# Editing a nanobody against a pyrin domain-containing protein

The target was a pyrin domain-containing protein from Carangaria.

Target sequence, possibly a single domain: MQVSHLLLETLEELVDDDFRTFKWYLATDVLDGCRPIPKSRLDKASRTETVTKMIASYCHEPAVKVTVEILKSMNFNDDAEKLKNRYAENT

Starting nanobody, numbered sequentially along the chain: EVQLVESGGGLVQAGGSLRLSCAASGRYSEINHVGWFRQAPGKERTFVARIRLSDGITYYADSVKGRFTISRDNAKNTVYLQMNSLKPEDTAIYYCAAPALLGPRRTKTYWGQGTQVTVSS

A model of the two together, with the target as the first chain:
Amino acid sequence: MQVSHLLLETLEELVDDDFRTFKWYLATDVLDGCRPIPKSRLDKASRTETVTKMIASYCHEPAVKVTVEILKSMNFNDDAEKLKNRYAENT
Amino acid sequence: EVQLVESGGGLVQAGGSLRLSCAASGRYSEINHVGWFRQAPGKERTFVARIRLSDGITYYADSVKGRFTISRDNAKNTVYLQMNSLKPEDTAIYYCAAPALLGPRRTKTYWGQGTQVTVSS
């Protein structure tokens, strides 16, 4: 399964308010070496566009790590572990 | 449920300092991070600083590291941004924002109205 599909499935499990919260964190300094995506570029981005922007900014592996860290910050720890494990199975 | 109000903006000369405040009203215990963002005219809104309220851990954009300090006063439900060594490039509207944890697997992000900071050369 492609990394883009893993990330998209993860974001599609978030209801709209949680997806907006996810994008808030994505616009902040989440992981060393991964510069934040400007908030204005995320405001109207769909889940698919957000995945595309994460991969373009960070490449596959750091995009997964950033997503895991954001989910932890949101107290979505089961979602974070699920993504981490699914990524490990594909690599 | 949560309202955020920024204050402390103003006009200051380059090299000067300002302290911004972000006062939260409503259910402060529901918010877990507070962040500052800024937007200059014609520019994108970008991250400045963030604090995790549970333990006080802070995060900064590279452009402000060593000059800005984010801090909290949980007794006053207020987060501060101390801005030192200000440069004209710091001129922007500064917004505070916070995700709130409303329940299991339910969040919402709140934004303040913004406060203007103008740094003259």
């Amino acid at each position: 399964m492609q990394v883009s599909h893993l990330l998209l499935e993860t974001l599609e499990e978030l209801v709209d308010d949680d997806f907006r919260t996810f994008k808030w964190y994505l616009a902040t300094d989440v992981l060393d070496g991964c510069r934040p995506i400007p908030k204005s570029r995320l405001d109207k981005a769909s889940r698919t566009e957000t995945v595309t922007k994460m991969i373009a900014s960070y490449c596959h592996e750091p995009a997964v790590k950033v997503t895991v860290e954001i989910l932890k910050s949101m107290n979505f720890n089961d979602d974070a572990e699920k993504l981490k494990n699914r990524y490990a199975e594909n690599t | 449920e949560v309202q955020l109000v920024e204050s402390g903006g103003g006009l200051v000369q380059a090299g000067g300092s300002l302290r911004l405040s972000c006062a939260a009203s409503g259910r402060y215990s529901e918010i877990n991070h507070v962040g500052w963002f800024r937007q200059a005219p014609g520019k994108e809104r970008t991250f400045v600083a963030r604090i995790r309220l549970s333990d006080g851990i802070t995060y900064y954009a590279d452009s402000v590291k060593g000059r800005f300090t984010i801090s909290r006063d949980n007794a006053k439900n207020t987060v501060y941004l101390q801005m030192n060594s200000l440069k004209p490039e710091d001129t922007a509207i500064y917004y505070c924002a916070a995700p709130a944890l409303l329940g299991p697997r339910r969040t919402k992000t709140y934004w303040g109205q913004g406060t203007q900071v103008t740094v003259s050369s």

All structures and binding effects described here were computed, and none was measured.

## CDR3 and the surroundings of target Trp24

The first trial made the nanobody edits p.Pro99Ser/p.Arg105Glu/p.Thr107His. Pro99 had rested on target Trp24 and Tyr25. Arg105 had lain against target Phe76 and formed a salt bridge with target Asp79, while Thr107 had hydrogen-bonded to target Asp18 and Thr21. The predicted effect was strongly negative, so the starting design remained the baseline. No reliable binding pose emerged. Glutamate may have been repelled by target Asp79, but the edits could not be judged separately.

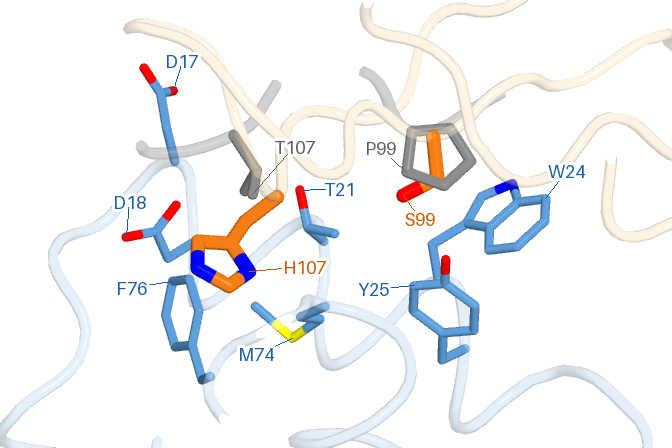
The edits p.Pro99Ser/p.Thr107His are overlaid on the baseline pose, with old side chains gray, new ones orange and target residues, including Asp18, Thr21 and Trp24, blue. Only one of the repeated predictions is pictured each time, with dashes for its possible hydrogen bonds; the text counts only contacts that most of the models share.

Next came p.Gly35Asp/p.Ala97Leu/p.Arg105His. Gly35 had grazed target Trp24, Ala97 had packed against that ring, and Arg105 had paired with target Asp79. Computed binding went down sharply, leaving no dependable structure. Crowding around the tryptophan and loss of the salt bridge were both plausible causes.

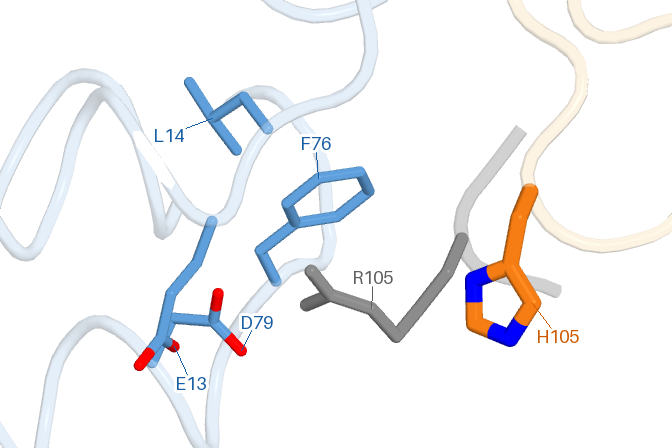
The edit p.Arg105His is overlaid on the baseline pose near target Phe76 and Asp79.

In p.Pro99Tyr/p.Arg105Leu/p.Lys108Met, the proline on target Trp24 and Tyr25 and the arginine at target Asp79 changed along with a lysine that had brushed target Thr21. By the model, this variant was far less likely to bind. Its placement was uncertain, but leucine could not have kept the salt bridge, and tyrosine may have been too large.

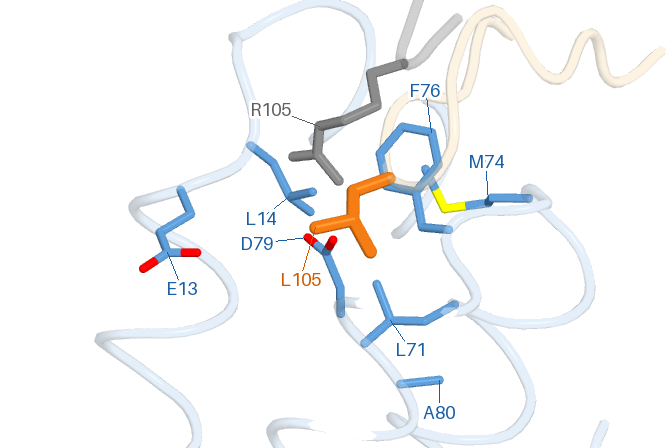
The edit p.Arg105Leu is shown on the baseline pose beside target Phe76 and Asp79.

The following trial combined p.Arg50Tyr/p.Pro99Gly/p.Thr109Val. Arg50, in CDR2, had hydrogen-bonded to target Thr28 and the backbone of target Asp29, Thr109 had hydrogen-bonded to target Thr21, and all three old residues had touched target Trp24. The combination was computed to be highly unfavorable, with no trustworthy pose. Losing the arginine's bonds or loosening CDR3 with glycine could have been responsible.

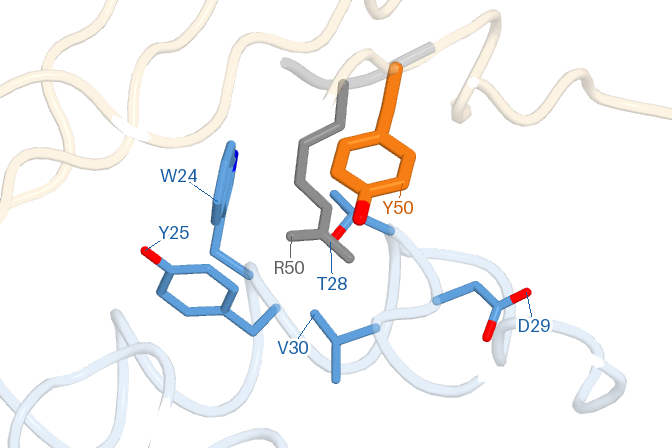
The edit p.Arg50Tyr appears with target Trp24, Thr28 and Asp29.

The single edit p.Gly35Ile added a branched side chain in CDR1, where glycine had only just reached target Trp24. It was expected to reduce affinity greatly, and the model found no convincing complex. The likeliest reading was that this spot had little room for a side chain.

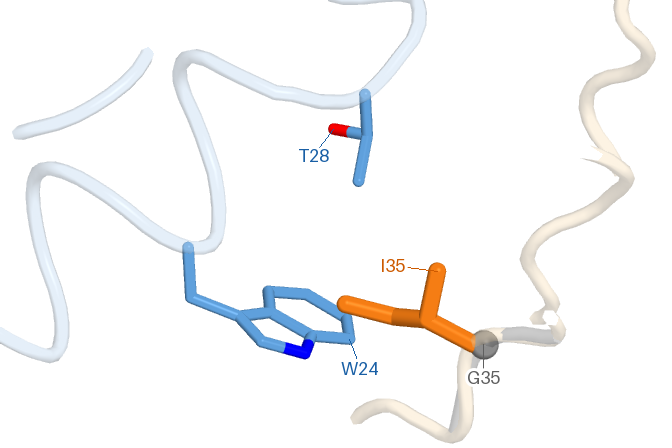
The edit p.Gly35Ile is overlaid on the baseline pose near target Trp24 and Thr28.

With p.Gly35Ser/p.Arg105Lys/p.Lys108Asp, the edits fell on the glycine by target Trp24, the arginine bridging to target Asp79 and the lysine skimming target Thr21. Computed binding fell steeply, and no contacts could be read with confidence. Even serine may have crowded binder position 35, and the new aspartate may have been repelled by target Asp17 and Asp18.

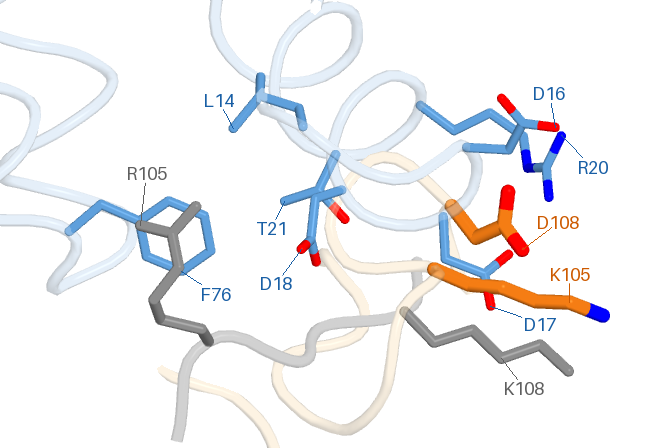
The edits p.Arg105Lys/p.Lys108Asp are placed on the baseline pose near target Asp17, Asp18, Thr21 and Phe76.

Another trial introduced p.Gly35Pro/p.Tyr59Ala/p.Thr109Lys. Gly35 and Tyr59 had made glancing contact with target Trp24 and Asp29, respectively, and Thr109 had engaged target Thr21 and Trp24. The predicted effect was very negative, without a credible pose. Proline might have distorted the binder's strand, or lysine might have fitted poorly.

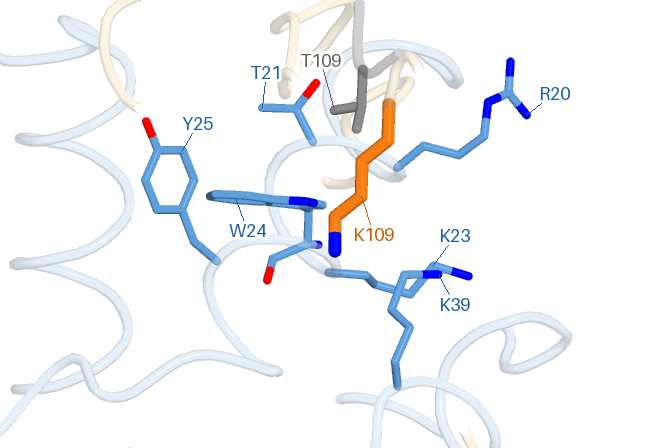
The edit p.Thr109Lys is overlaid on the baseline pose among target Arg20, Thr21, Lys23 and Trp24.

The edit p.Ala98Lys replaced a CDR3 alanine at the fringe of target Trp24. The variant was less likely to bind, by the model. Lys98 found no lasting partner, and binder Thr46 lost its contact with target Pro38. The long, charged side chain may have disturbed the base of the loop.

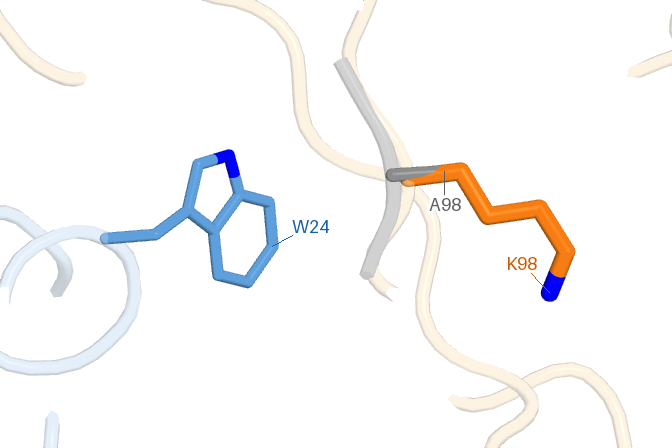
The edit p.Ala98Lys is shown with target Trp24.

Then came p.Tyr59Lys/p.Pro99Ile/p.Thr107His. Tyr59 had brushed target Asp29, Pro99 had covered target Trp24 and Tyr25, and Thr107 had bonded to target Asp18 and Thr21. The set was computed to be unfavorable. Ile99 touched target Thr21 and Trp24 but left Tyr25. His107 kept the bonds to target Asp18 and added one to the backbone of target Met74. However, binder positions 107 and 109 both lost their hydrogen bonds to target Thr21, and binder Asp62 came near the like-charged target Asp29. These costs may have outweighed the gains.

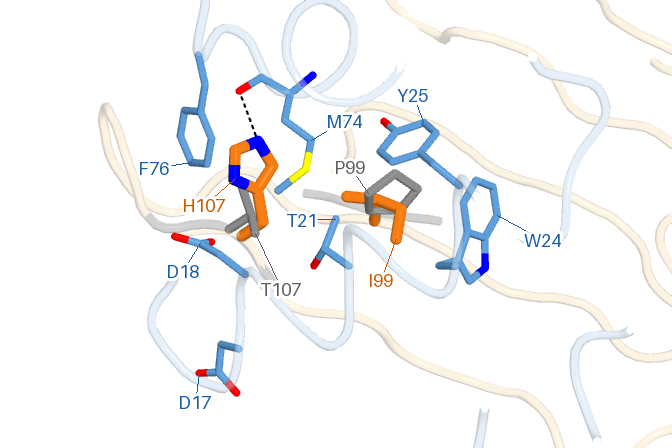
The edits p.Pro99Ile/p.Thr107His appear with target Asp18, Thr21, Trp24 and Met74.

Tried alone, p.Thr109Lys removed the threonine that had bonded to target Thr21 and leaned on target Trp24. Computed binding dropped far below the baseline, and the pose became unreliable. A long, positive side chain probably suited neither the space beside the tryptophan nor the nearby target Arg20 and Lys39.

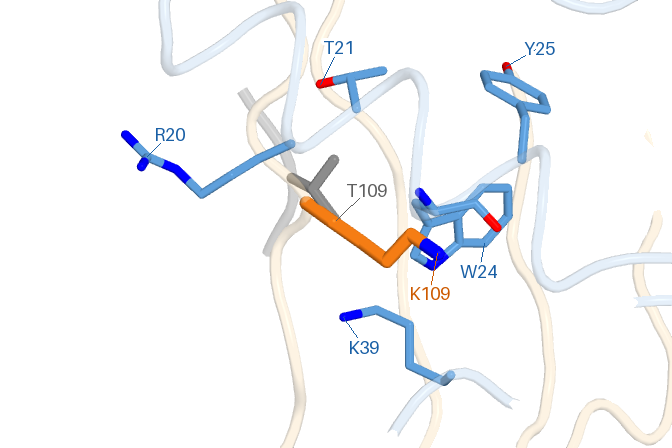
The edit p.Thr109Lys is set on the baseline pose near target Arg20, Thr21, Trp24 and Lys39.

## The loops around target Tyr25 and Asp18

The trial of p.Asn32Tyr/p.His33Tyr/p.Arg50Glu altered CDR1 and CDR2. Asn32 had hydrogen-bonded to target Tyr25 and the backbone of target Ser73, His33 had lain on target Trp24 and Tyr25, and Arg50 had bonded to target Thr28 and Asp29. The edits were expected to reduce affinity severely, and no clear pose resulted. Glutamate could not donate the arginine's hydrogen bonds and may have been repelled by target Asp29, while the tyrosines added bulk.

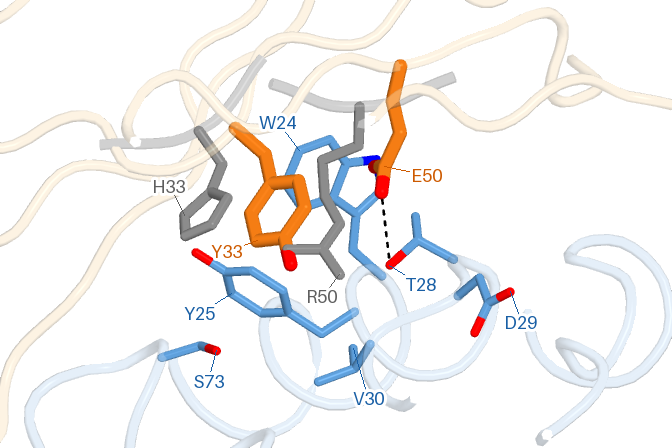
The edits p.His33Tyr/p.Arg50Glu are shown with target Trp24, Tyr25, Thr28 and Asp29.

In CDR3, p.Arg106Gly removed a side chain from a residue that had lightly touched target Asp18 and Phe76. The predicted effect was about neutral, and the baseline was kept. Glycine made the same faint contacts, suggesting that this arginine contributed little.

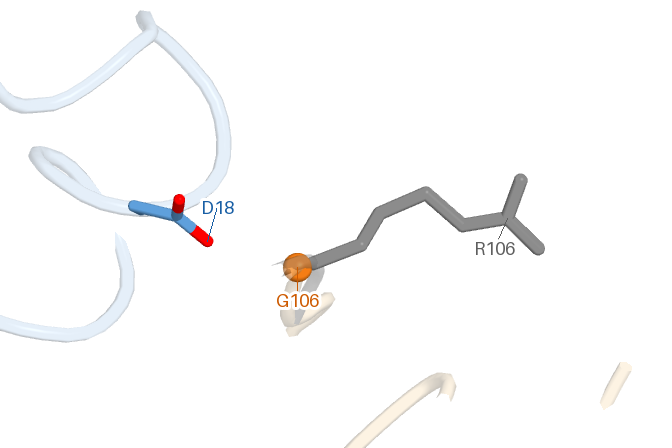
The edit p.Arg106Gly appears beside target Asp18.

The edit p.Val34Met lengthened a CDR1 residue in marginal contact with target Trp24. Computed binding went down. Met34 made no consistent contact with the target, and the contacts did not explain the decline.

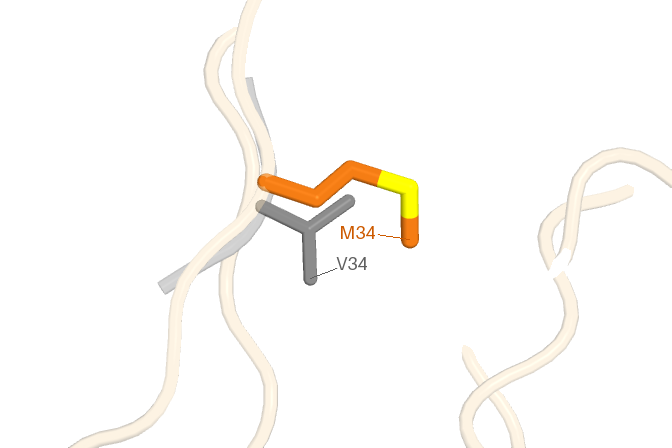
The edit p.Val34Met is shown with no target residue close enough to draw.

In p.His33Glu/p.Ala97Asp/p.Pro99Ala, all three old residues had pressed against target Trp24, and His33 and Pro99 had also met target Tyr25. The model rated this variant much less likely to bind and could not place it reliably. Burying a charge at binder position 97 was one possible cause, though it was not tested alone.

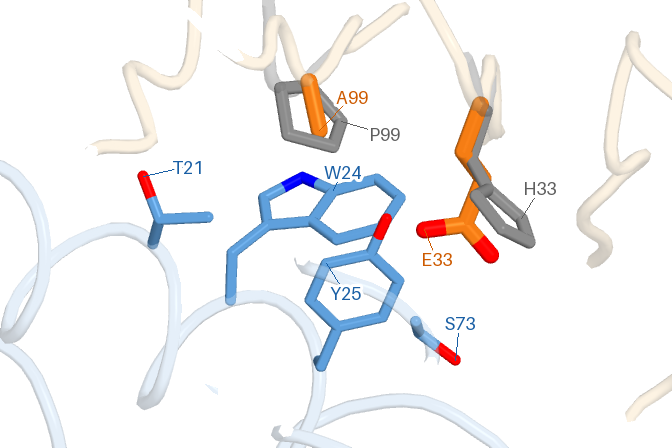
The edits p.His33Glu/p.Pro99Ala are overlaid on the baseline pose near target Trp24 and Tyr25.

## The helix face at target Thr21 and the rim at target Asn75

On its own, p.Thr109Val swapped a hydroxyl for a methyl group in the residue that had hydrogen-bonded to target Thr21 and touched target Trp24. The predicted effect was positive, and this variant became the baseline. Val109 packed against both target residues without the hydrogen bond. Elsewhere, binder Arg45 and Thr46 lost contacts with target Ser40 and Pro38, respectively.

Valine has nearly the shape of threonine and costs less to remove from water, so the site seemed to prefer a compact, nonpolar group, which also fitted the result with lysine. The earlier loss with p.Arg50Tyr/p.Pro99Gly/p.Thr109Val therefore probably arose from one or both of the other edits.

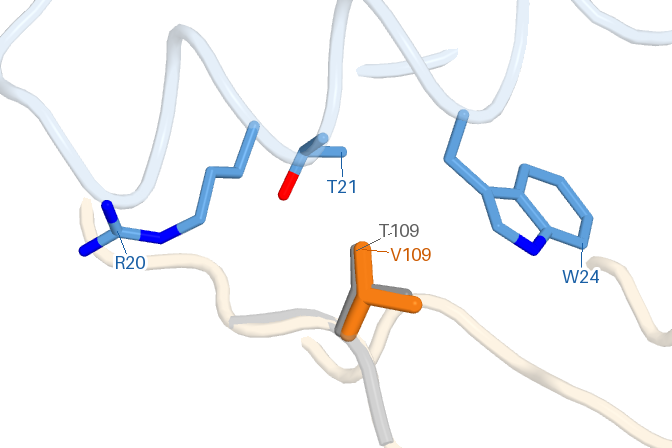
The edit p.Thr109Val appears with target Arg20, Thr21 and Trp24.

On this baseline, p.Pro99Val replaced a proline that now touched target Thr21, Trp24 and Tyr25. Computed binding was essentially unchanged, and the edit was not kept. Valine covered the same residues, apparently an adequate substitute in size and character. Gains elsewhere, including hydrogen bonds from binder Asn32 and His33 to target Tyr25, may have been offset by losses such as the salt bridge from binder Asp62 to target Arg35.

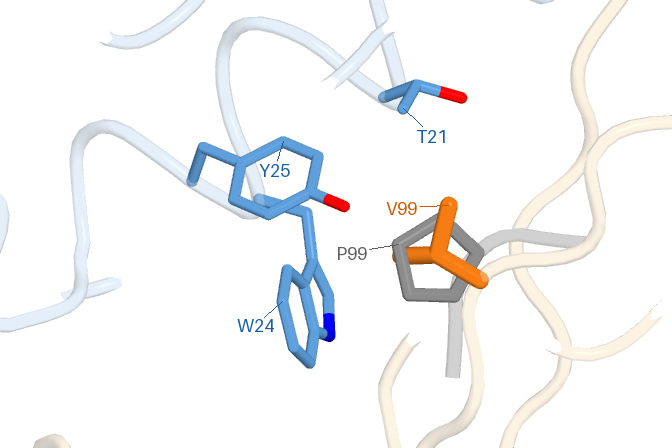
The edit p.Pro99Val is shown against target Thr21, Trp24 and Tyr25.

The edit p.Glu30His changed a CDR1 residue that had scarcely reached target Asn75. The variant was about as likely to bind, by the model, so the baseline stood. His30 had no steady partner, suggesting a peripheral position.

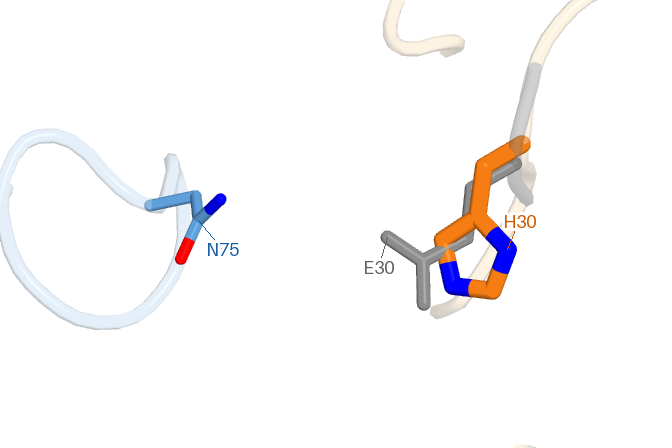
The edit p.Glu30His appears near target Asn75.

The next trial joined p.His33Asp/p.Pro99Val/p.Leu101Phe. His33 and Pro99 had both sat on target Trp24 and Tyr25, while Leu101 had only grazed target Met74 and Asn75 in this baseline. Together the edits were expected to enhance affinity, and all were carried forward. Asp33 kept its packing and hydrogen-bonded to target Tyr25, Val99 retained the proline's contacts, and Phe101 settled against target Met74 and Asn75. Binder Arg50 also gained contact with target Tyr25.

A carboxylate readily accepts a hydrogen bond from tyrosine, and a phenyl ring offers a broader surface than leucine. Since valine alone had been neutral, either feature may have helped, but neither was isolated.

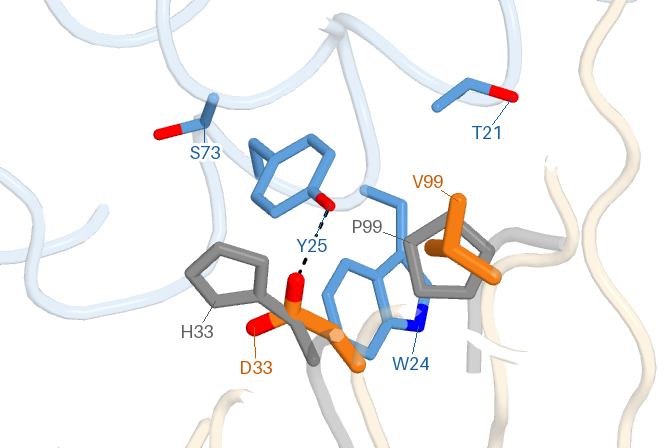
The edits p.His33Asp/p.Pro99Val are shown with target Thr21, Trp24, Tyr25 and Ser73.

The edit p.Val99Gln then put a longer, polar side chain where valine had packed against target Thr21, Trp24 and Tyr25. It was computed to be unfavorable, and valine stayed. Gln99 kept those contacts and added a hydrogen bond to target Tyr25, while binder Asn32 gained bonds to target Tyr25 and Ser73. The contacts alone did not account for the loss, but burying a flexible amide may have cost more than the bonds repaid.

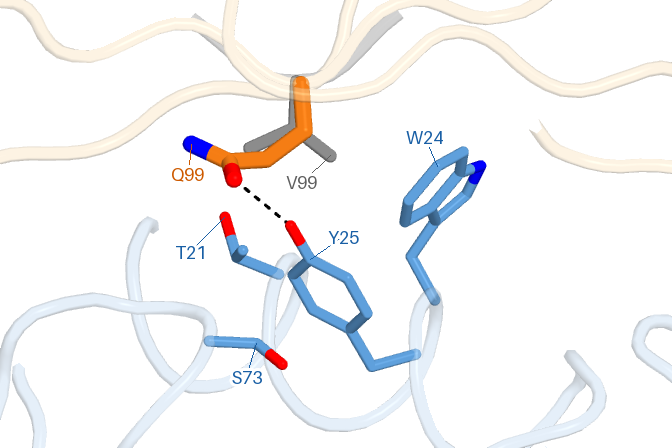
The edit p.Val99Gln appears among target Thr21, Trp24, Tyr25 and Ser73.

## The whole interface

The best design carried p.His33Asp/p.Pro99Val/p.Leu101Phe/p.Thr109Val. By the model, it was far more likely to bind than the starting nanobody, and its interface was predicted with confidence.

Final sequence: EVQLVESGGGLVQAGGSLRLSCAASGRYSEINDVGWFRQAPGKERTFVARIRLSDGITYYADSVKGRFTISRDNAKNTVYLQMNSLKPEDTAIYYCAAVAFLGPRRTKVYWGQGTQVTVSS

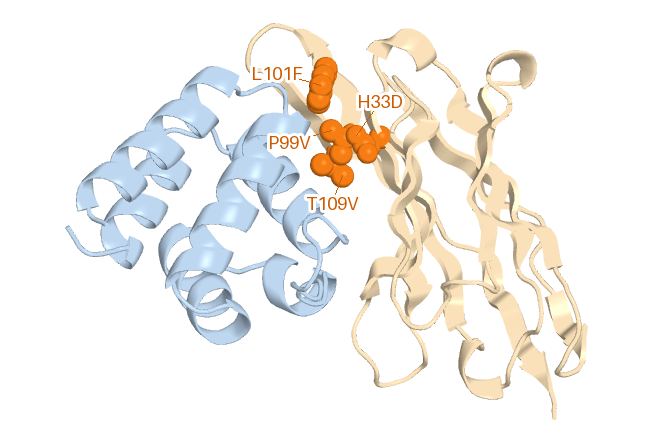
The final complex is shown with the target pale blue, the binder pale orange and the side chains that differ from the start as orange spheres.

The predictions favored a binder that enclosed target Trp24 with close-fitting, mostly nonpolar residues: small Gly35 and Ala97, aromatic framework Phe37 and Trp111, valine or proline at position 99, and valine at 109. They also favored binder Asp33 at target Tyr25 and binder Phe101 at target Met74 and Asn75, tested only together and with Val99.

Around that core, the favored design kept its polar anchors: binder Arg50 at target Thr28 and Asp29, binder Thr107 at target Asp18 and Thr21, and binder Arg105 at target Asp79. Every trial that replaced one lowered predicted binding, though always alongside other edits. Binder framework residues 44 to 47, which met target Thr28, Asp29 and Pro38 through Arg41, were never varied, while binder positions 30 and 106 tolerated the edits tried.

The predictions argued against bulk at binder position 35, methionine at 34, lysine at 98 or 109, and glutamine at 99. Beside target Trp24, at binder positions 99 and 109, they favored a compact, nonpolar fit over an extra hydrogen bond.